User: What surface does this nanobody cover on its target, a putative short-chain dehydrogenase/reductase from Mycolicibacterium?

Target: METDSRSTGSVVIVPNAGTVEGHRAVRALLAAGHRVVATDRHAAALVPLLQDRDADRLLLLAADTTDAEQWRCVLDRAATRFGSVPLPLSA

Starting nanobody: QVQLQESGGGLVQAGGSLRLSCAASGGTVSNYNMGWFRQAPGKEREFVAASSSSGGIIYYADSVRGRFTISRDNAKNTVYLEMNSLKPEDTAVYYCAADESKVFSLDGPEDYDFWGQGTQVTVSS

Computed backbone of the complex, before any changes:
Amino acid sequence: METDSRSTGSVVIVPNAGTVEGHRAVRALLAAGHRVVATDRHAAALVPLLQDRDADRLLLLAADTTDAEQWRCVLDRAATRFGSVPLPLSA
Amino acid sequence: QVQLQESGGGLVQAGGSLRLSCAASGGTVSNYNMGWFRQAPGKEREFVAASSSSGGIIYYADSVRGRFTISRDNAKNTVYLEMNSLKPEDTAVYYCAADESKVFSLDGPEDYDFWGQGTQVTVSS
């Protein structure tokens, strides 16, 4: 029996999600059925993504992902919200 | 573990101002991301304003930006929400919430572990 026939996409992290390119990537990944962790060190830059919010599919975190402790917190939050570790989107 | 108590709500006419206070005990507010949420009758609890534990991040829901200001007084272990230019649509129970995370979530209430009991704000037209 396939328990994976549910249409839940993989979890993808989008760093620098507050840029124009980041907004576009987040929206494209959501449209493709992925669950997304969108991060940016500037919280204000993430605010436009609140209109795309769906707690089951999008997590918005203001974080400095170059800081190892903050990166660990991002992964912990993603695991708590989505149950899996996200795949980072290559820059 | 931190406990939160809101105060300062009440009845005010449209265009008026109120300042809400969130007094913390059992924990130090500077260690927490702090948020204000509100819930109108028949609606889901919605985000209003938040301040990161590091102090570098403050953001607001679009509906209140420019009218509300979140601030902290660490000496009093208290967080404030200063509300100006109030509208009838701002009528709700306002809740203070706290989160111990090292990162700052812009998401809804599910990311906050500690909550106050709420204070009623009523804005008459």
């Amino acid at each position: 029996m396939e328990t994976d026939s549910r249409s839940t996409g993989s979890v993808v992290i989008v760093p620098n999600a507050g840029t124009v390119e980041g907004h576009r990537a987040v929206r494209a990944l959501l449209a493709a059925g992925h669950r997304v962790v969108a991060t940016d060190r500037h919280a204000a830059a993430l605010v436009p993504l609140l209109q795309d919010r769906d707690a089951d599919r999008l997590l918005l975190l203001a974080a400095d992902t170059t800081d190892a402790e903050q990166w660990r917190c991002v992964l912990d939050r993603a695991a708590t919200r989505f149950g899996s570790v996200p795949l980072p989107l290559s820059a | 573990q931190v406990q939160l108590q809101e105060s300062g709500g009440g009845l005010v006419q449209a265009g008026g101002s109120l300042r809400l206070s969130c007094a913390a005990s059992g924990g130090t507010v500077s260690n927490y991301n702090m948020g204000w949420f509100r819930q109108a009758p028949g609606k889901e609890r919605e985000f209003v304003a938040a301040s990161s534990s590091s102090g570098g991040i403050i953001y607001y829901a679009d509906s209140v930006r420019g009218r509300f200001t979140i601030s902290r007084d660490n000496a009093k272990n208290t967080v404030y929400l200063e509300m100006n230019s109030l509208k009838p649509e701002d009528t709700a129970v306002y809740y203070c919430a706290a989160d111990e995370s090292k990162v700052f979530s812009l998401d809804g209430p599910e990311d906050y572990d500690f909550w106050g009991q709420g204070t009623q704000v009523t804005v008459s037209s």

Advisor: It covers a strand, target L59 to A62, and the flanking helices, one bearing A43, L46 and V47, the other C73, R77 and R81. Most contacts come from CDR3, which includes binder positions 99 to 111, with each chain numbered sequentially. All structures and binding effects here are computed, not measured.

User: What does S101G/V103I/F104E do in CDR3?

Advisor: It is predicted to be deleterious. Originally, S101 hydrogen-bonds to target R77, V103 rests against target A63, Q70 and C73, and F104 against target A43 and A62. The mutant has no reliable pose, and the mutations' effects cannot be separated.

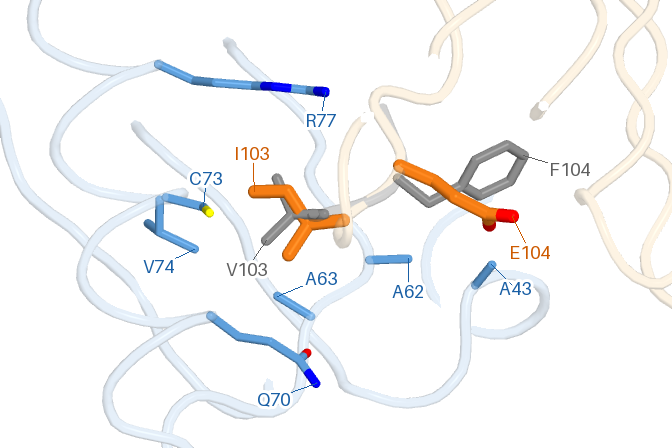
V103I and F104E near target A43, A62, A63 and C73, with old side chains gray, new ones orange and target residues blue. Each close-up shows one of several predicted models, with close polar atoms joined by dashes; the discussion ignores those that don't recur across predictions.

User: And D107G?

Advisor: The mutation is predicted to be beneficial and enters the working design. That is surprising, since D107 forms salt bridges with target R53 and R81 and a hydrogen bond to the target L60 backbone, while glycine makes no lasting contact. Binder D111 gains a backbone hydrogen bond to target R77, so perhaps glycine lets the loop settle more comfortably.

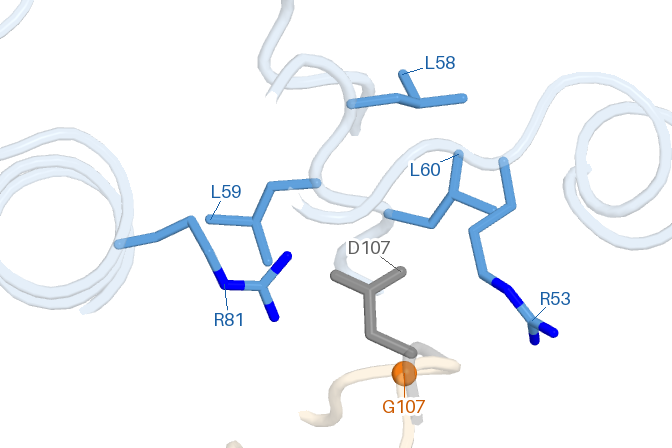
D107G with target R53, L59, L60 and R81.

User: How does K102R/L106F/E110S fare?

Advisor: It is predicted to be strongly deleterious. It alters K102, which lies against target E69 and C73, L106, which sits among target A43, L46 and L60, and E110, which pairs with target R81. No trustworthy pose emerges. Crowding by the ring or loss of the charge pair could each contribute.

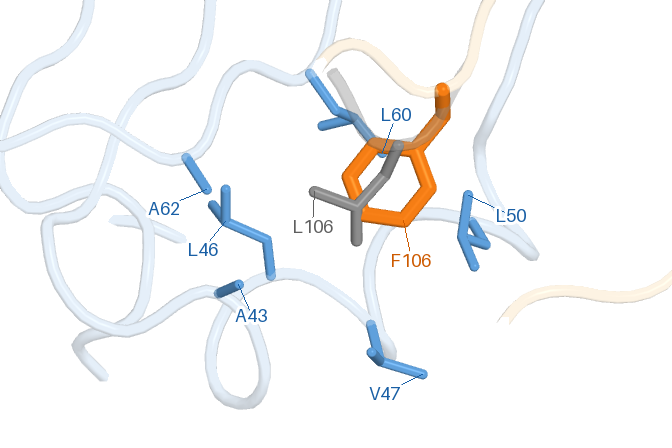
L106F among target A43, L46, V47, L50 and L60.

User: What about D99W/L106Y/D111Y?

Advisor: This combination is predicted to be highly deleterious, with no dependable pose. Aromatics replace the nonpolar L106 and both aspartates, which pair with target R77 and R81 respectively. Added bulk and lost charge are both plausible causes.

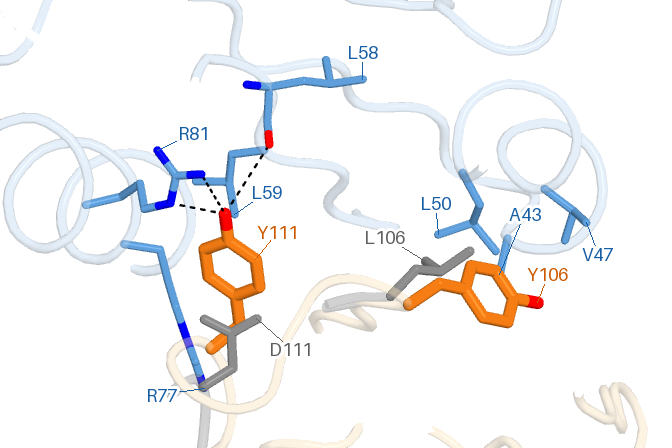
L106Y and D111Y with target V47, L50, R77 and R81.

User: What happens with S105F?

Advisor: A deleterious effect is predicted. S105 only grazes target L59, L60, L61 and R77, and the mutant cannot be placed with confidence. The space beside the strand may be too tight for a ring.

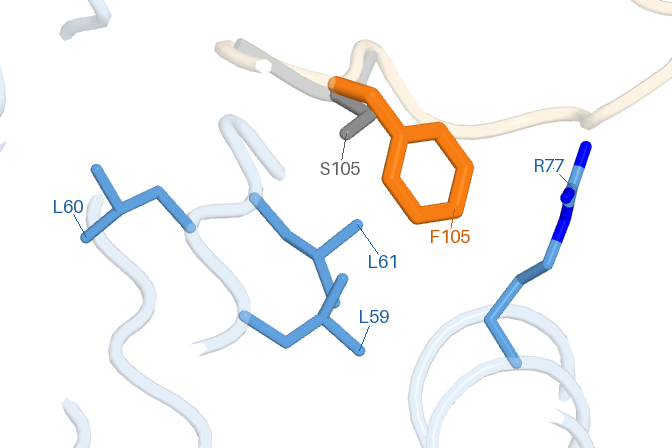
S105F beside target L59, L60, L61 and R77.

User: And L106I/P109A/D111G?

Advisor: The set is predicted to be beneficial and joins D107G in the working design. I106 keeps leucine's contacts, including the backbone hydrogen bond with target L60, and also reaches target L50. Position 109 makes no stable contact before or after. G111 gives up the salt bridge to target R81 and the backbone bond to target R77, but binder V103 and S105 now hydrogen-bond to R77, while binder K102 leaves target C73. The loop seems to readjust, and no single mutation can take the credit.

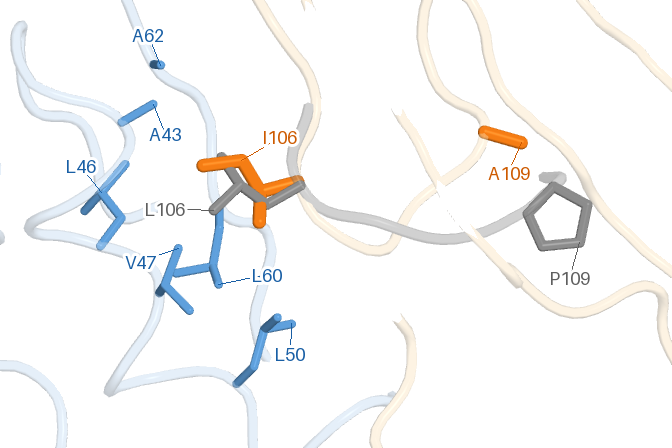
L106I and P109A, with target A43, L46, L50 and L60.

User: What is the effect of V103P?

Advisor: It is predicted to be strongly deleterious. V103 nestles among target L61, A63, Q70, C73 and R77, and proline keeps most of this, trading Q70 for V74. Elsewhere, binder S105 and E110 lose hydrogen bonds to target R77, and I106 leaves target L50. Proline's constrained backbone may distort the surrounding loop.

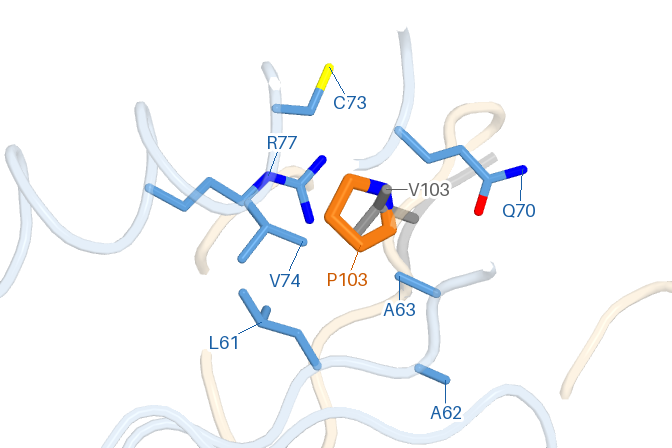
V103P among target L61, A63, C73, V74 and R77.

User: How about F104V/I106V/G111N?

Advisor: Together they are predicted to be deleterious. The backbone bonds to target A62 and L60 survive, and N111 adds a hydrogen bond to target R77. However, the shorter V106 touches target V47 instead of L50, binder V103 loses R77, and binder Y59 loses V47. These losses may outweigh the gains, which include a salt bridge from binder K102 to target E69.

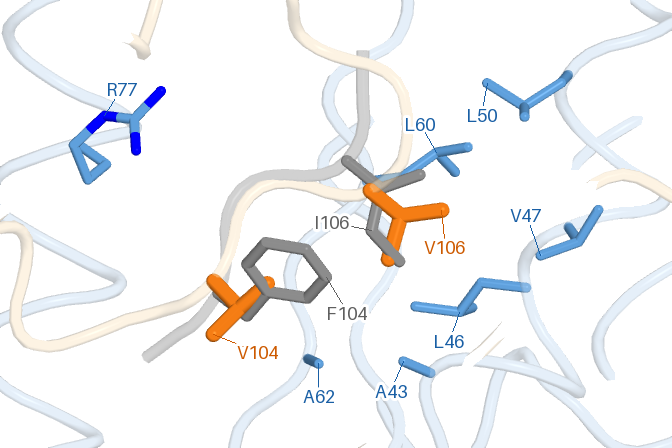
F104V and I106V with target A43, L50, L60 and A62.

User: What does V103Q do?

Advisor: The prediction is strongly deleterious, and no reliable pose is found. Glutamine is longer and more polar than valine, so it probably fits poorly against target L61, A63 and C73.

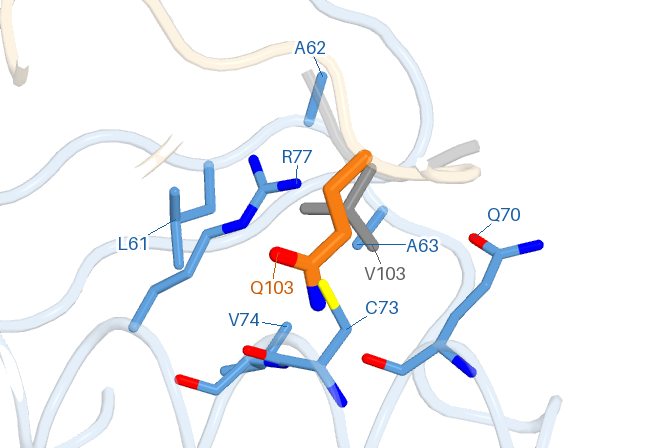
V103Q, laid onto the earlier design's pose, with target L61, A63, Q70, C73 and R77.

User: And F104L?

Advisor: This one is predicted to be beneficial, and the working design takes it on. Both residues hold target A62 through a backbone hydrogen bond. Binder I106 shifts from target A43 to V47, and binder E110 stops packing against target R81 while keeping their salt bridge. These small changes do not clearly explain the gain.

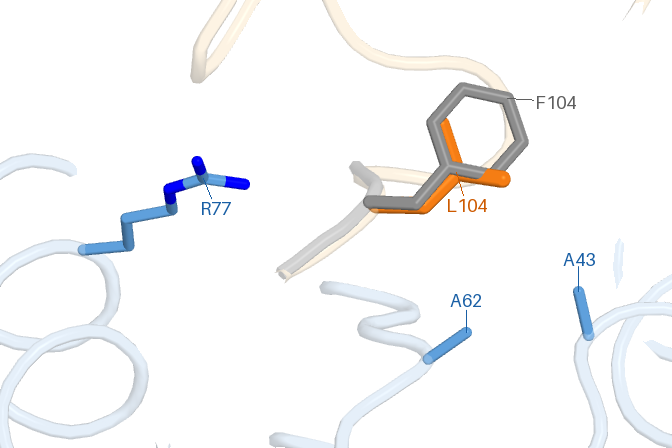
F104L near target A43, A62 and R77.

User: What about L104E?

Advisor: It is predicted to be severely deleterious. Glutamate retains the bond to target A62, touches target L61 and forms a salt bridge with target R77, but the nanobody adopts a different pose. The new charge pair may come at the expense of the wider fit.

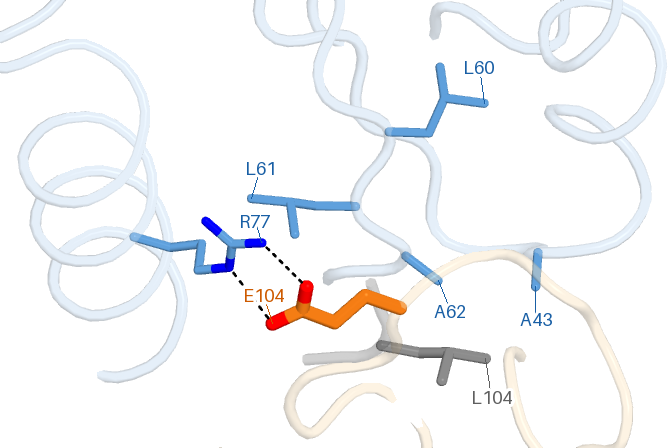
L104E with target L61, A62 and R77.

User: How does E110L compare?

Advisor: It is predicted to be deleterious. E110 lies against target R77 and pairs with target R81. Leucine touches target L59, R77 and T80, and binder I106 regains target A43, but this packing apparently cannot replace the salt bridge.

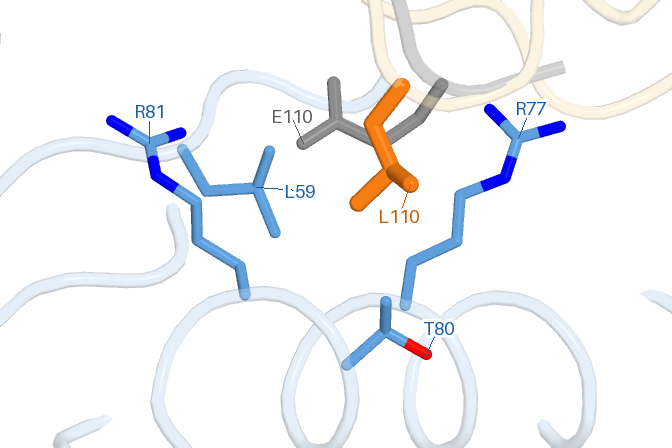
E110L with target L59, R77, T80 and R81.

User: What happens with G107K?

Advisor: A strongly deleterious effect is predicted. G107 just brushes target L50, and the lysine mutant has no dependable pose. A long, positive side chain may be hard to accommodate near the target's arginines.

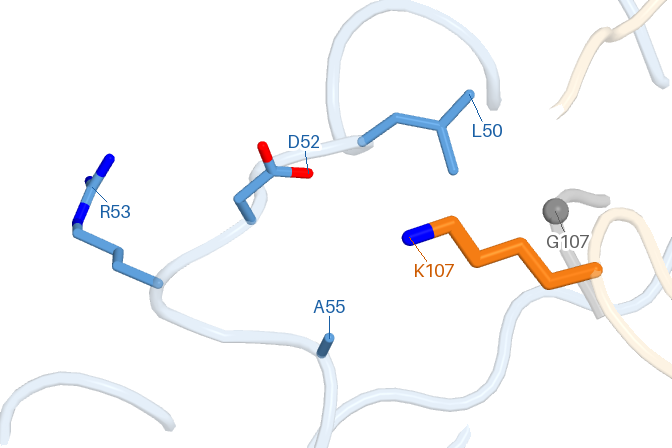
G107K near target L50, D52, R53 and A55.

User: And G107Q?

Advisor: It too is predicted to be strongly deleterious, although glutamine hydrogen-bonds to the target L58 backbone and rests on target L60. Glycine outperforms acidic, basic and uncharged side chains here, which suggests that the loop needs its flexibility or small size.

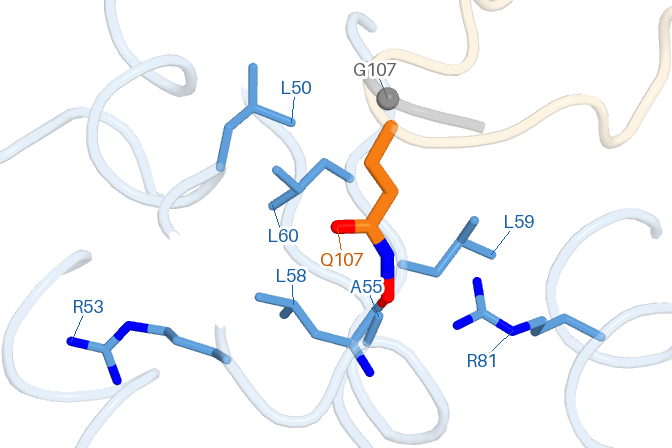
G107Q with target L50, L58, L59 and L60.

User: What does S101G do alone?

Advisor: It is predicted to be highly deleterious. Serine's hydrogen bond to target R77 disappears, and glycine offers no stable contact in return. The hydroxyl probably helps secure the loop against that arginine.

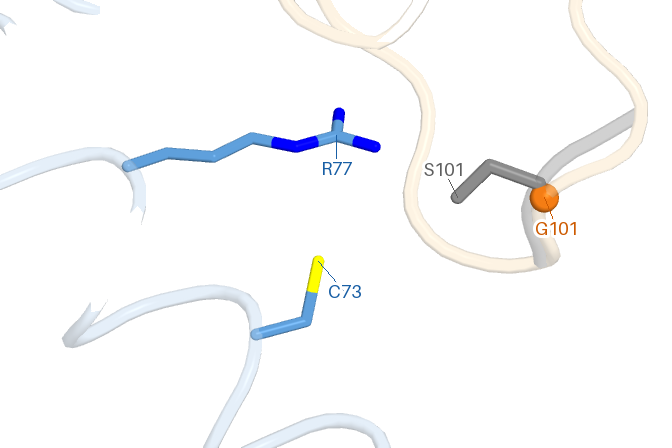
S101G beside target C73 and R77.

User: How does N31T/I58T/E110L fare?

Advisor: This mutant is predicted to be deleterious. Binder positions 31 in CDR1 and 58 in CDR2 make no lasting contact before or after. L110 again trades the salt bridge with target R81 for packing on target L59, R77 and T80. The result resembles E110L alone, making that mutation the likely cause.

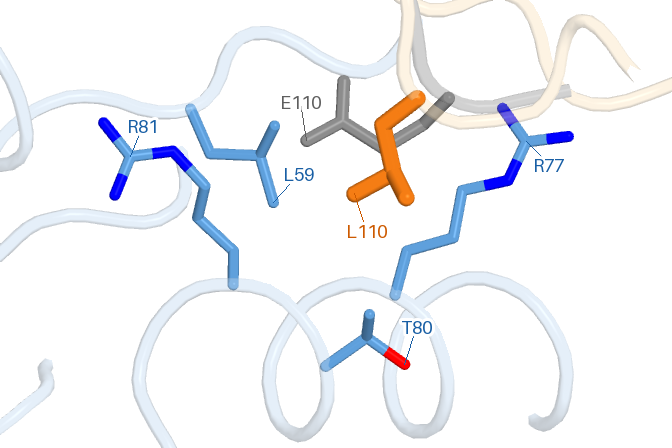
E110L near target L59, R77, T80 and R81.

User: Which design is best overall?

Advisor: The working design, F104L/L106I/D107G/P109A/D111G, is predicted to bind far better than the starting nanobody, and its modelled interface is confident.

Sequence: QVQLQESGGGLVQAGGSLRLSCAASGGTVSNYNMGWFRQAPGKEREFVAASSSSGGIIYYADSVRGRFTISRDNAKNTVYLEMNSLKPEDTAVYYCAADESKVLSIGGAEGYDFWGQGTQVTVSS

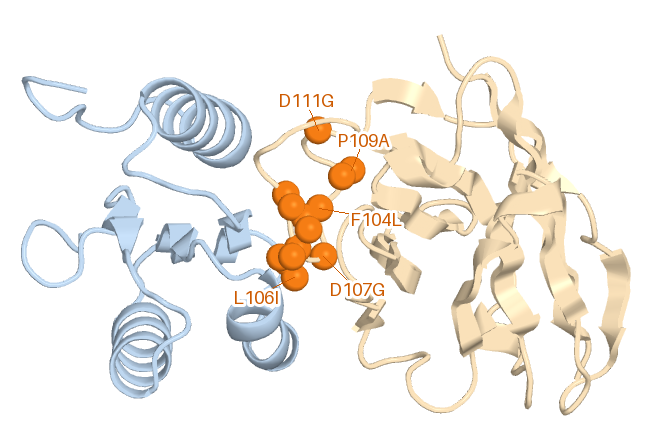
The whole final complex, with the target pale blue, the binder pale orange and side chains that differ from the start as orange spheres.

User: What does this target want from a binder?

Advisor: The predictions favor a CDR3 that lies along the target strand, with backbone hydrogen bonds from binder 104 to target A62 and from binder 106 to target L60. They favor aliphatic side chains in this stretch: valine at 103 against target L61, A63 and C73, leucine at 104, and isoleucine at 106 against target L46, V47, L50 and L60, though that isoleucine is only seen alongside other mutations. From CDR2, I57 rests on target A44, and Y59 on target V47 and L50.

Around this core, they favor serine at 101 to hydrogen-bond target R77, glutamate at 110 to pair with target R81, a small residue at 105 and glycine at 107. They disfavor proline or glutamine at 103, glutamate at 104, phenylalanine at 105, long side chains at 107 and, less certainly, aromatics at 106. Salt bridges are not a gain in themselves, as positions 104 and 107 show, and the loop's overall fit appears to matter more.